# Tuning a nanobody against anti-sigma F factor antagonist

The target is the anti-sigma F factor antagonist from Bacillota.

Target sequence: MNYKEERPMSLTYEIKHRNMVVRLDAEIDHHHAEEIRDKLDQLIDMNSIKVLIFDFSNTVFMDSSGIGVIMGRYRKMKQMGGDVGLIHVNDHIQRVLKLSGIYRLVKNYESIQDAIKRLV

Starting nanobody, numbered sequentially along the chain: EVQLVESGGGLVQAGGSLRLSCAASGFTFSEHAMYWYRQAPGKEREWVAAISIDNITRYADSVKGRFTISRDNSKNTVYLQMNSLKPEDTAVYYCNVIVLYSLFRDGKYWGQGTQVTVSS

Predicted starting complex, target first:
């Protein structure tokens, strides 16, 4: 009787010079991963982004497709001579990230100011 | 000035219930995820529950099925309904927010905490 309409993907971001901060949505799963990937790649290319920061302050769930988005953007940014950082990771997301091995490549920072200082 | 004020703690017998409240001010409440943490004596602070801007919720394994986080944007308040309380739930409970003044300017804030004591 009731169906749940899929919520449109929203991507909140801000760019200053060649630094982009993206606030991820509450859930990052396979339904939206490709759209997020495509949008981020377009923005990175159009603005020649050098530092990409993922903000998890609103994110309460992430699966392996979300890991794939982050890892794919890390590889893209490194090929372009740039870097990726993570901020505001909560404990649940922290566990997923640790188990993925992503922290061998990407760092988590306590604030945007710390991330910018370390990455830019 | 950001303020978070927890209330509703107290002494309760095992199996009982308590409802915690966190009244927030000094930021746009409806645009931020809210978190509950707790800290038992001699232990590290641990995450308990999160609620996204869109009311998507997540819980630590130790409280799933017993605790419910909710929010009322009209009252700038986040709640933690705690049912089937156990002595191991004894802790100071804190609400937490990461305020985004912009994606390039943030601040992390904690309330003073409210004590929950569960007797056997």
């Amino acid at each position: 009787m009731n169906y749940k309409e899929e919520r449109p993907m929203s991507l909140t971001y801000e760019i200053k010079h060649r630094n982009m901060v993206v606030r991820l949505d509450a859930e990052i799963d396979h339904h939206h991963a490709e759209e997020i990937r495509d949008k981020l790649d377009q923005l990175i290319d159009m603005n020649s982004i050098k530092v990409l920061i993922f903000d998890f302050s609103n994110t309460v769930f992430m699966d392996s497709s979300g890991i794939g988005v982050i890892m794919g953007r890390y590889r893209k940014m490194k090929q372009m001579g740039g870097d990726v950082g993570l901020i505001h990771v909560n404990d649940h997301i922290q566990r997923v990230l640790k188990l993925s091995g992503i922290y061998r490549l990407v760092k988590n920072y306590e604030s945007i100011q710390d991330a910018i200082k370390r990455l830019v | 000035e950001v303020q978070l004020v927890e209330s509703g703690g107290g002494l309760v017998q095992a199996g009982g219930s308590l409802r915690l409240s966190c009244a927030a001010s000094g930021f746009t409440f409806s645009e931020h995820a809210m978190y509950w943490y707790r800290q038992a004596p001699g232990k590290e602070r641990e995450w308990v529950a999160a609620i996204s801007i869109d009311n998507i919720t997540r819980y630590a394994d130790s409280v799933k099925g017993r605790f419910t986080i909710s929010r009322d944007n009209s009252k700038n308040t986040v709640y933690l309904q705690m049912n089937s309380l156990k002595p191991e739930d004894t802790a100071v409970y804190y609400c937490n927010v990461i305020v985004l003044y912009s994606l390039f300017r943030d601040g992390k804030y904690w309330g003073q905490g409210t004590q929950v004591t569960v007797s056997s």

All structures and binding effects here are computed predictions, with nothing measured in a lab.

## Position 55 and the CDR3 loop

Round 1 tries N55G in the nanobody's CDR2, and the change seems to help predicted binding. Neither Asn55 nor Gly55 keeps a steady hold on the target, so contacts don't explain the gain. Glycine may let the loop turn more comfortably. Gly55 joins the working design.

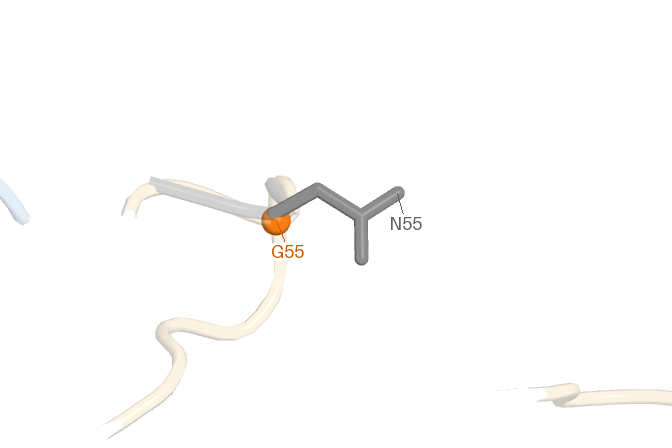
N55G has no target residue near enough to draw; close-ups show old side chains in gray, new ones in orange and target residues in blue. Throughout, dashed lines are the polar contacts of just the one model drawn; some don't hold up in repeat predictions, and the text doesn't count them.

Round 2 makes G107E in CDR3, and predicted binding is greatly diminished. Again, neither residue has a lasting target contact. Perhaps the loop needs a backbone shape that glycine adopts easily, or tolerates a charge here poorly. Gly107 stays.

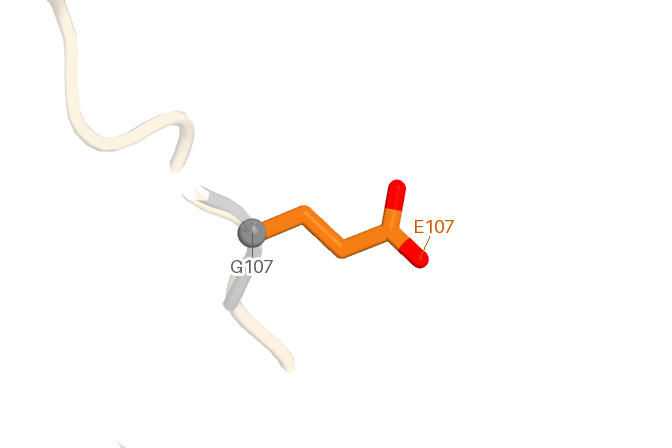
G107E, with no target residue close enough to show.

Round 3 moves next door with D106S, and the modelled interaction benefits. Asp106 hydrogen-bonds to the target's His88, packs against His88, Ser111 and Ile112, and makes hydrogen bonds involving the backbone with Ile112 and Gln113. Ser106 keeps only the bond to His88. A small, neutral side chain may provide that bond without the cost of partly burying a charge. The swap carries forward.

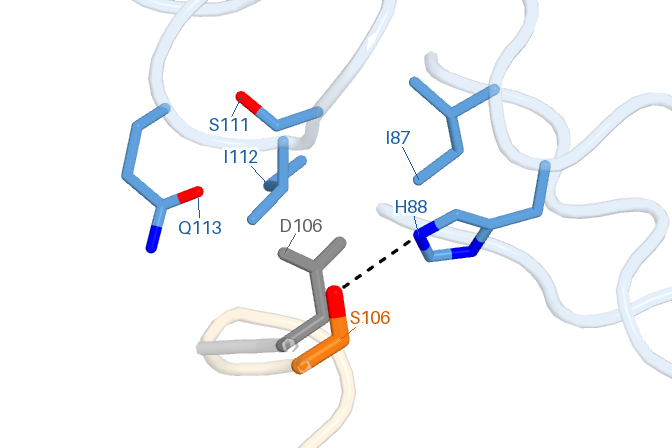
D106S beside target residues His88, Ser111, Ile112 and Gln113.

Round 4 tests L100K in CDR3, and the expected strength of binding shrinks. Leu100 lies against the target's Arg23. Lys100 instead forms a salt bridge with target Asp55, while the nanobody's Leu103 picks up contact with Arg23. The new ion pair apparently fails to repay the lost leucine packing, possibly because it brings a positive charge near the arginine. Leu100 remains.

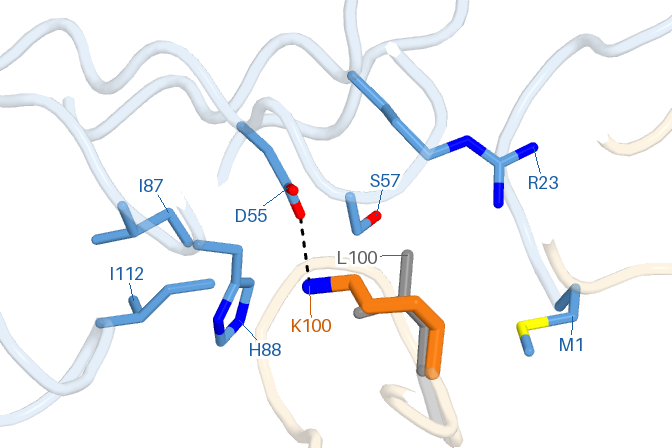
L100K with the target's Arg23, Asp55, Ser57 and His88.

Round 5 tries S106F, which seems to hurt predicted binding badly. The variant has no reliable docked arrangement, so its contacts are unknown. Phenylalanine cannot make serine's hydrogen bond to target His88, and its ring may be too large for the spot. The working design keeps Ser106.

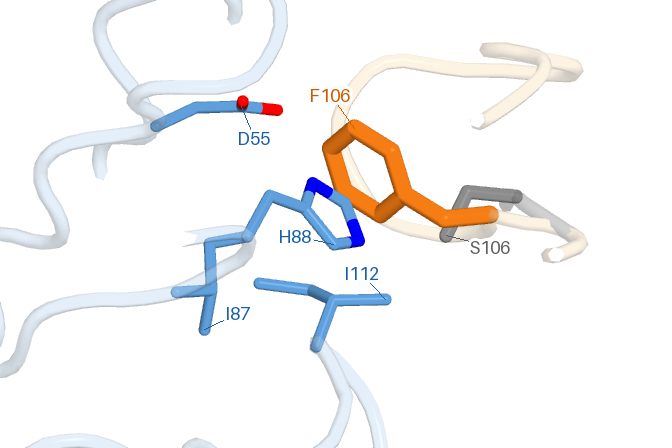
S106F laid onto the earlier design's pose, near target Asp55, Ile87, His88 and Ile112.

## CDR2 and the Leu103 patch

Round 6 makes I56R in CDR2, and predicted binding is roughly preserved. Ile56 rests on the target's Ala26, Glu27 and Val60. Arg56 gives up Val60 but adds a salt bridge to Glu27. Elsewhere, the nanobody's Asp54 comes near the like-charged target Asp25, and its Arg58 touches target His92. These gains and losses may cancel out, and Ile56 stays.

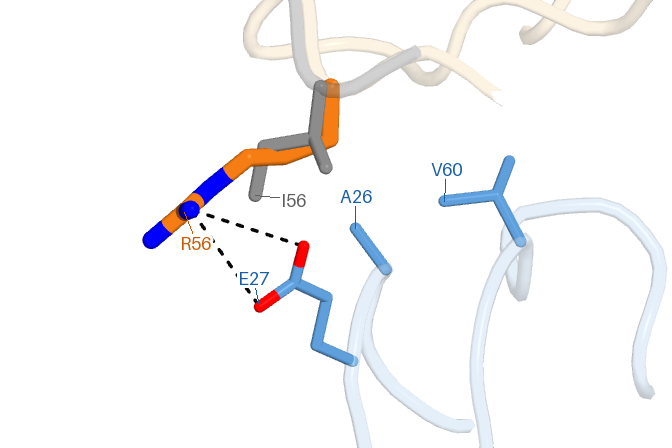
I56R against target Ala26, Glu27 and Val60.

Round 7 brings L103V in CDR3, and the modelled interaction suffers severely. Leu103 sits on a target strand surface formed by Thr12, Tyr13, Glu14 and Val21, with a backbone hydrogen bond to Glu14. With valine, the complex cannot be placed with confidence. Valine is shorter and branches next to the backbone, so it probably cannot fill the same space. Leu103 is retained.

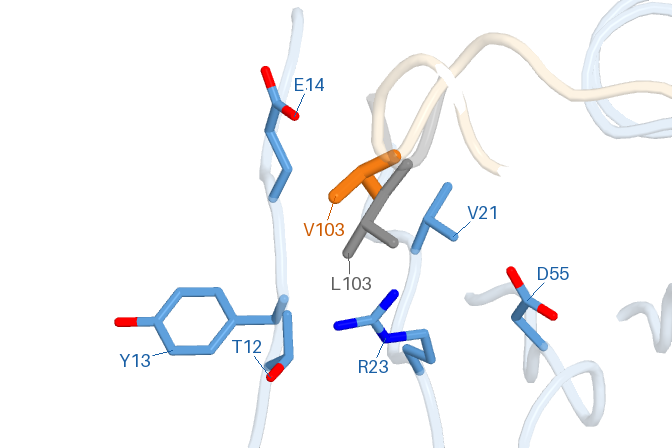
L103V by the target's Thr12, Tyr13, Glu14 and Val21.

Round 8 tests S52R in CDR2, and the expected strength of binding shrinks sharply. Ser52 only grazes target Ala26, Asn58 and Val60, and the arginine variant yields no trustworthy pose. A lightly touching residue can still occupy a tight space, and arginine may simply not fit. Ser52 stays.

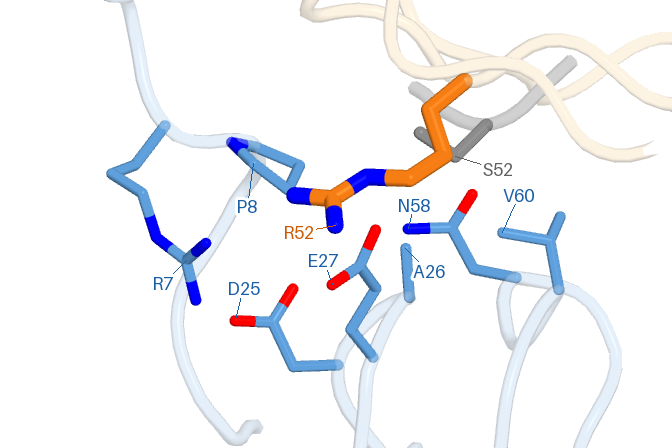
S52R near target Ala26, Asn58 and Val60.

Round 9 tries A50P at the start of CDR2, and the change seems to help predicted binding. Ala50 just brushes the target's Val60, whereas Pro50 packs against both Val60 and His92. Its compact, nonpolar ring plausibly fills a small gap without displacing its neighbors. Pro50 enters the working design.

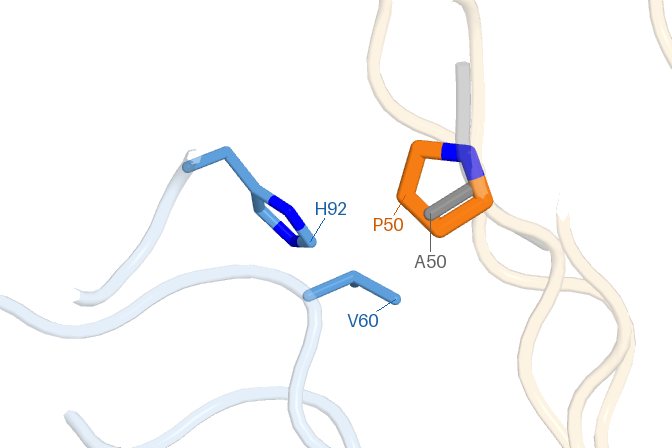
A50P facing target Val60 and His92.

## Around the target's Glu14 and Val60

Round 10 makes S102T in CDR3, and predicted binding is essentially unchanged. Serine and threonine both make only glancing contact with target Glu14. The extra methyl group appears to be tolerated without adding anything useful, so Ser102 stays.

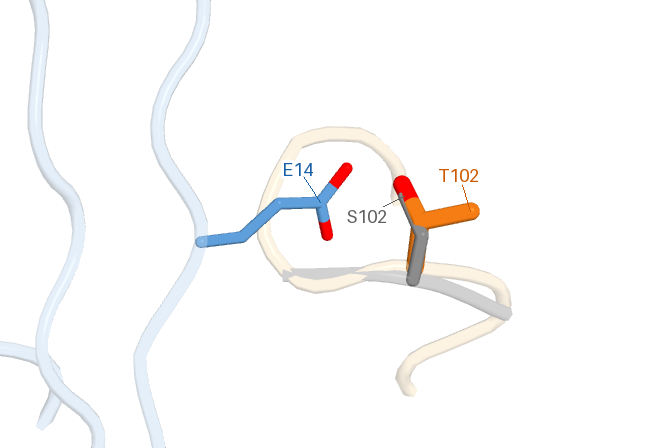
S102T next to the target's Glu14.

Round 11 brings P50Y, and the modelled interaction suffers. Tyr50 gives up proline's contact with target His92, hydrogen-bonds to the backbone of Ser57, Asn58 and Thr59, and packs on Asn58, Thr59 and Val60.

Other nanobody residues shift too. Arg58 touches His92 but loses its salt bridge to target Glu27, Ser52 leaves target Ala26, and Ile98 leaves target Ser57. The large ring seems to win its own contacts at its neighbors' expense. Pro50 remains.

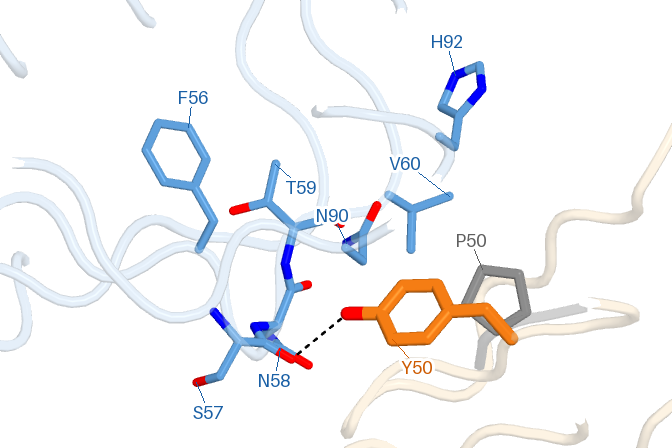
P50Y among target Ser57, Asn58, Thr59, Val60 and His92.

Round 12 tests L103F, and the expected strength of binding drops. Phe103 covers the same target patch as leucine and also reaches Arg23, but the backbone hydrogen bond to Glu14 disappears. The nanobody's Leu100 and Phe104 gain target Ser57 and Ile116 respectively, while its Ser52, Ile98 and Phe104 lose Ala26, Ser57 and Ile15 respectively.

Taken with the valine result, this suggests a site fitted to leucine's size and shape, where being hydrophobic is not enough. Leu103 stays.

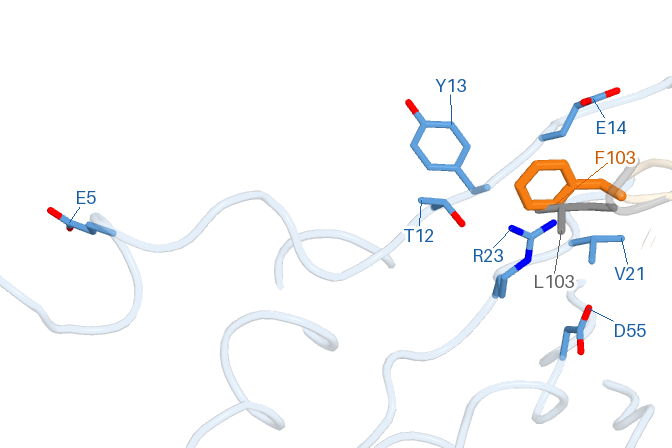
L103F over the target's Thr12, Tyr13, Glu14, Val21 and Arg23.

## CDR2 and CDR3 by the target's loops and strands

Round 13 tries R58K in CDR2, which seems to do little to predicted binding. Arg58 forms a salt bridge with target Glu27 and packs against Val60 and Phe61. Lys58 trades all of that for contact with target His92, and the nanobody's Phe104 loses a backbone hydrogen bond to target Gln113. The salt bridge therefore looks dispensable, at least with lysine here. Arg58 is kept.

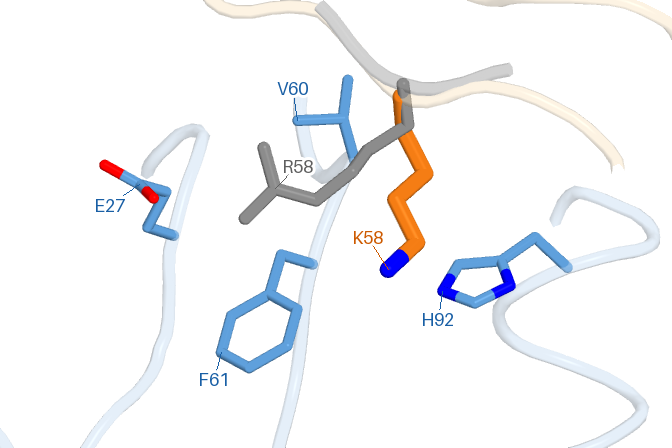
R58K with target Glu27, Val60, Phe61 and His92.

Round 14 makes R58S, and predicted binding is diminished. Of arginine's target partners, Ser58 keeps only Val60. Since lysine also loses the salt bridge and fares about as well as arginine, the likelier requirement is a long side chain, a positive charge, or both. Arg58 stays.

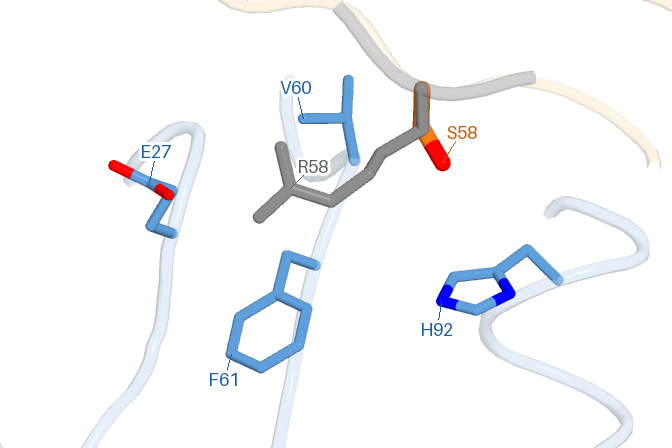
R58S beside target Glu27, Val60, Phe61 and His92.

Round 15 brings S102L, and the modelled interaction suffers heavily. Like serine, Leu102 only skims target Glu14, so the contacts offer no explanation. Given that threonine is tolerated, this part of the loop may prefer a small, polar residue. Ser102 remains.

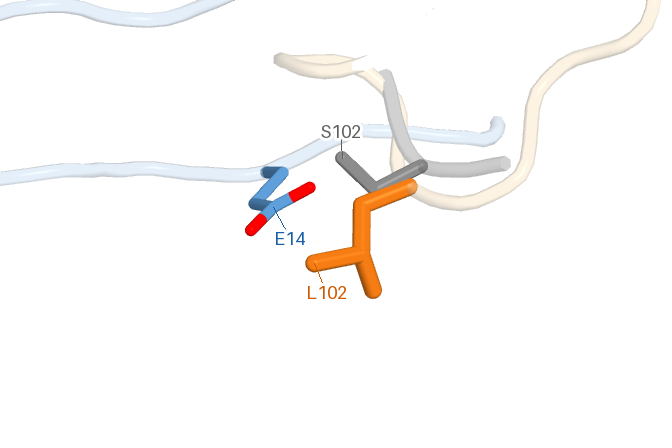
S102L near the target's Glu14.

Round 16 tests I98R in CDR3, and the expected strength of binding falls steeply. Ile98 nestles against target Ser57 and His88, while the arginine variant settles into no dependable pose. A long, charged side chain is probably hard to accommodate where a compact hydrophobic one packs. Ile98 stays.

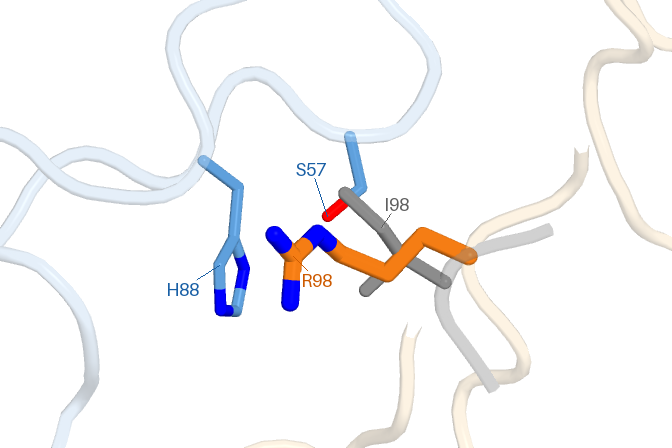
I98R facing target Ser57 and His88.

Round 17 tries I56V, which seems to leave predicted binding about where it is. Val56 touches target Ala26, Glu27 and Val60, just as isoleucine does. With arginine also accepted, this looks like a forgiving position. The working design keeps Ile56.

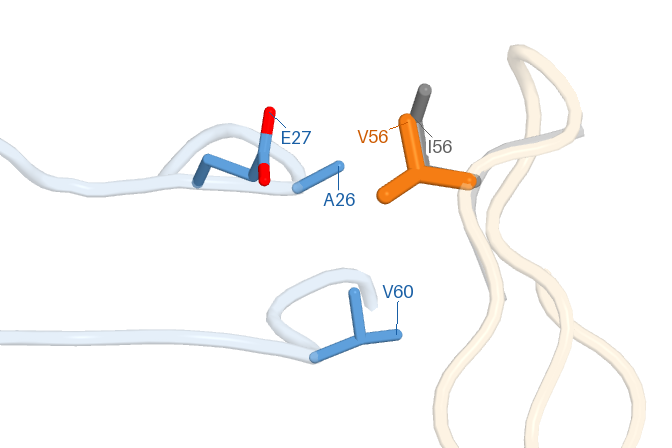
I56V against target Ala26, Glu27 and Val60.

## What this target wants from a binder

The best design carries N55G, D106S and A50P. It has a confidently modelled interface and is predicted to bind far better than the starting nanobody.

Final sequence: EVQLVESGGGLVQAGGSLRLSCAASGFTFSEHAMYWYRQAPGKEREWVAPISIDGITRYADSVKGRFTISRDNSKNTVYLQMNSLKPEDTAVYYCNVIVLYSLFRSGKYWGQGTQVTVSS

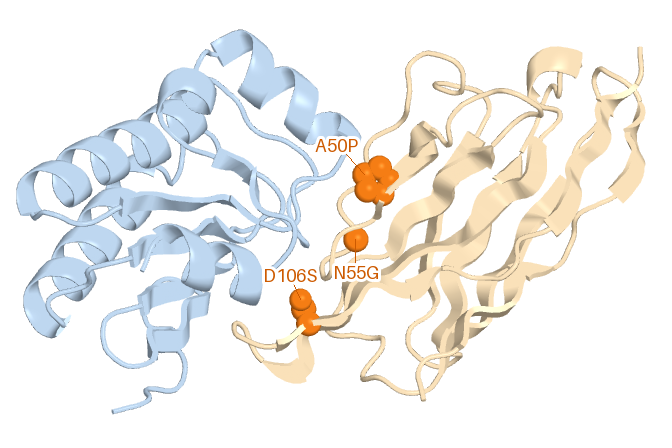
The final complex, with the target pale blue, the nanobody pale orange and side chains that differ from the start as orange spheres.

In CDR3, the predictions favor well-fitted hydrophobic side chains: Ile98 against the target's Ser57 and His88, Leu100 on its Arg23, and Leu103 on the strand surface around its Glu14 and Val21. They also favor small, polar residues at nanobody positions 102 and 106, the latter hydrogen-bonding to target His88, and glycine at 107.

In CDR2, they favor compact Pro50 against target Val60 and His92, small Ser52, Gly55, and a long, positive residue at 58. Position 56 accepts isoleucine, valine or arginine. The nanobody's Tyr35, Trp47, Ile53 and Phe104 also contribute to the modelled interface, though no swap tests them.

The predictions argue against bulky residues at nanobody positions 50, 52, 102 and 106, the charges tried at 98, 100 and 107, shortening 58 to serine, and resizing Leu103. A new salt bridge or hydrogen bond appears to count for little when it costs packing that already fits.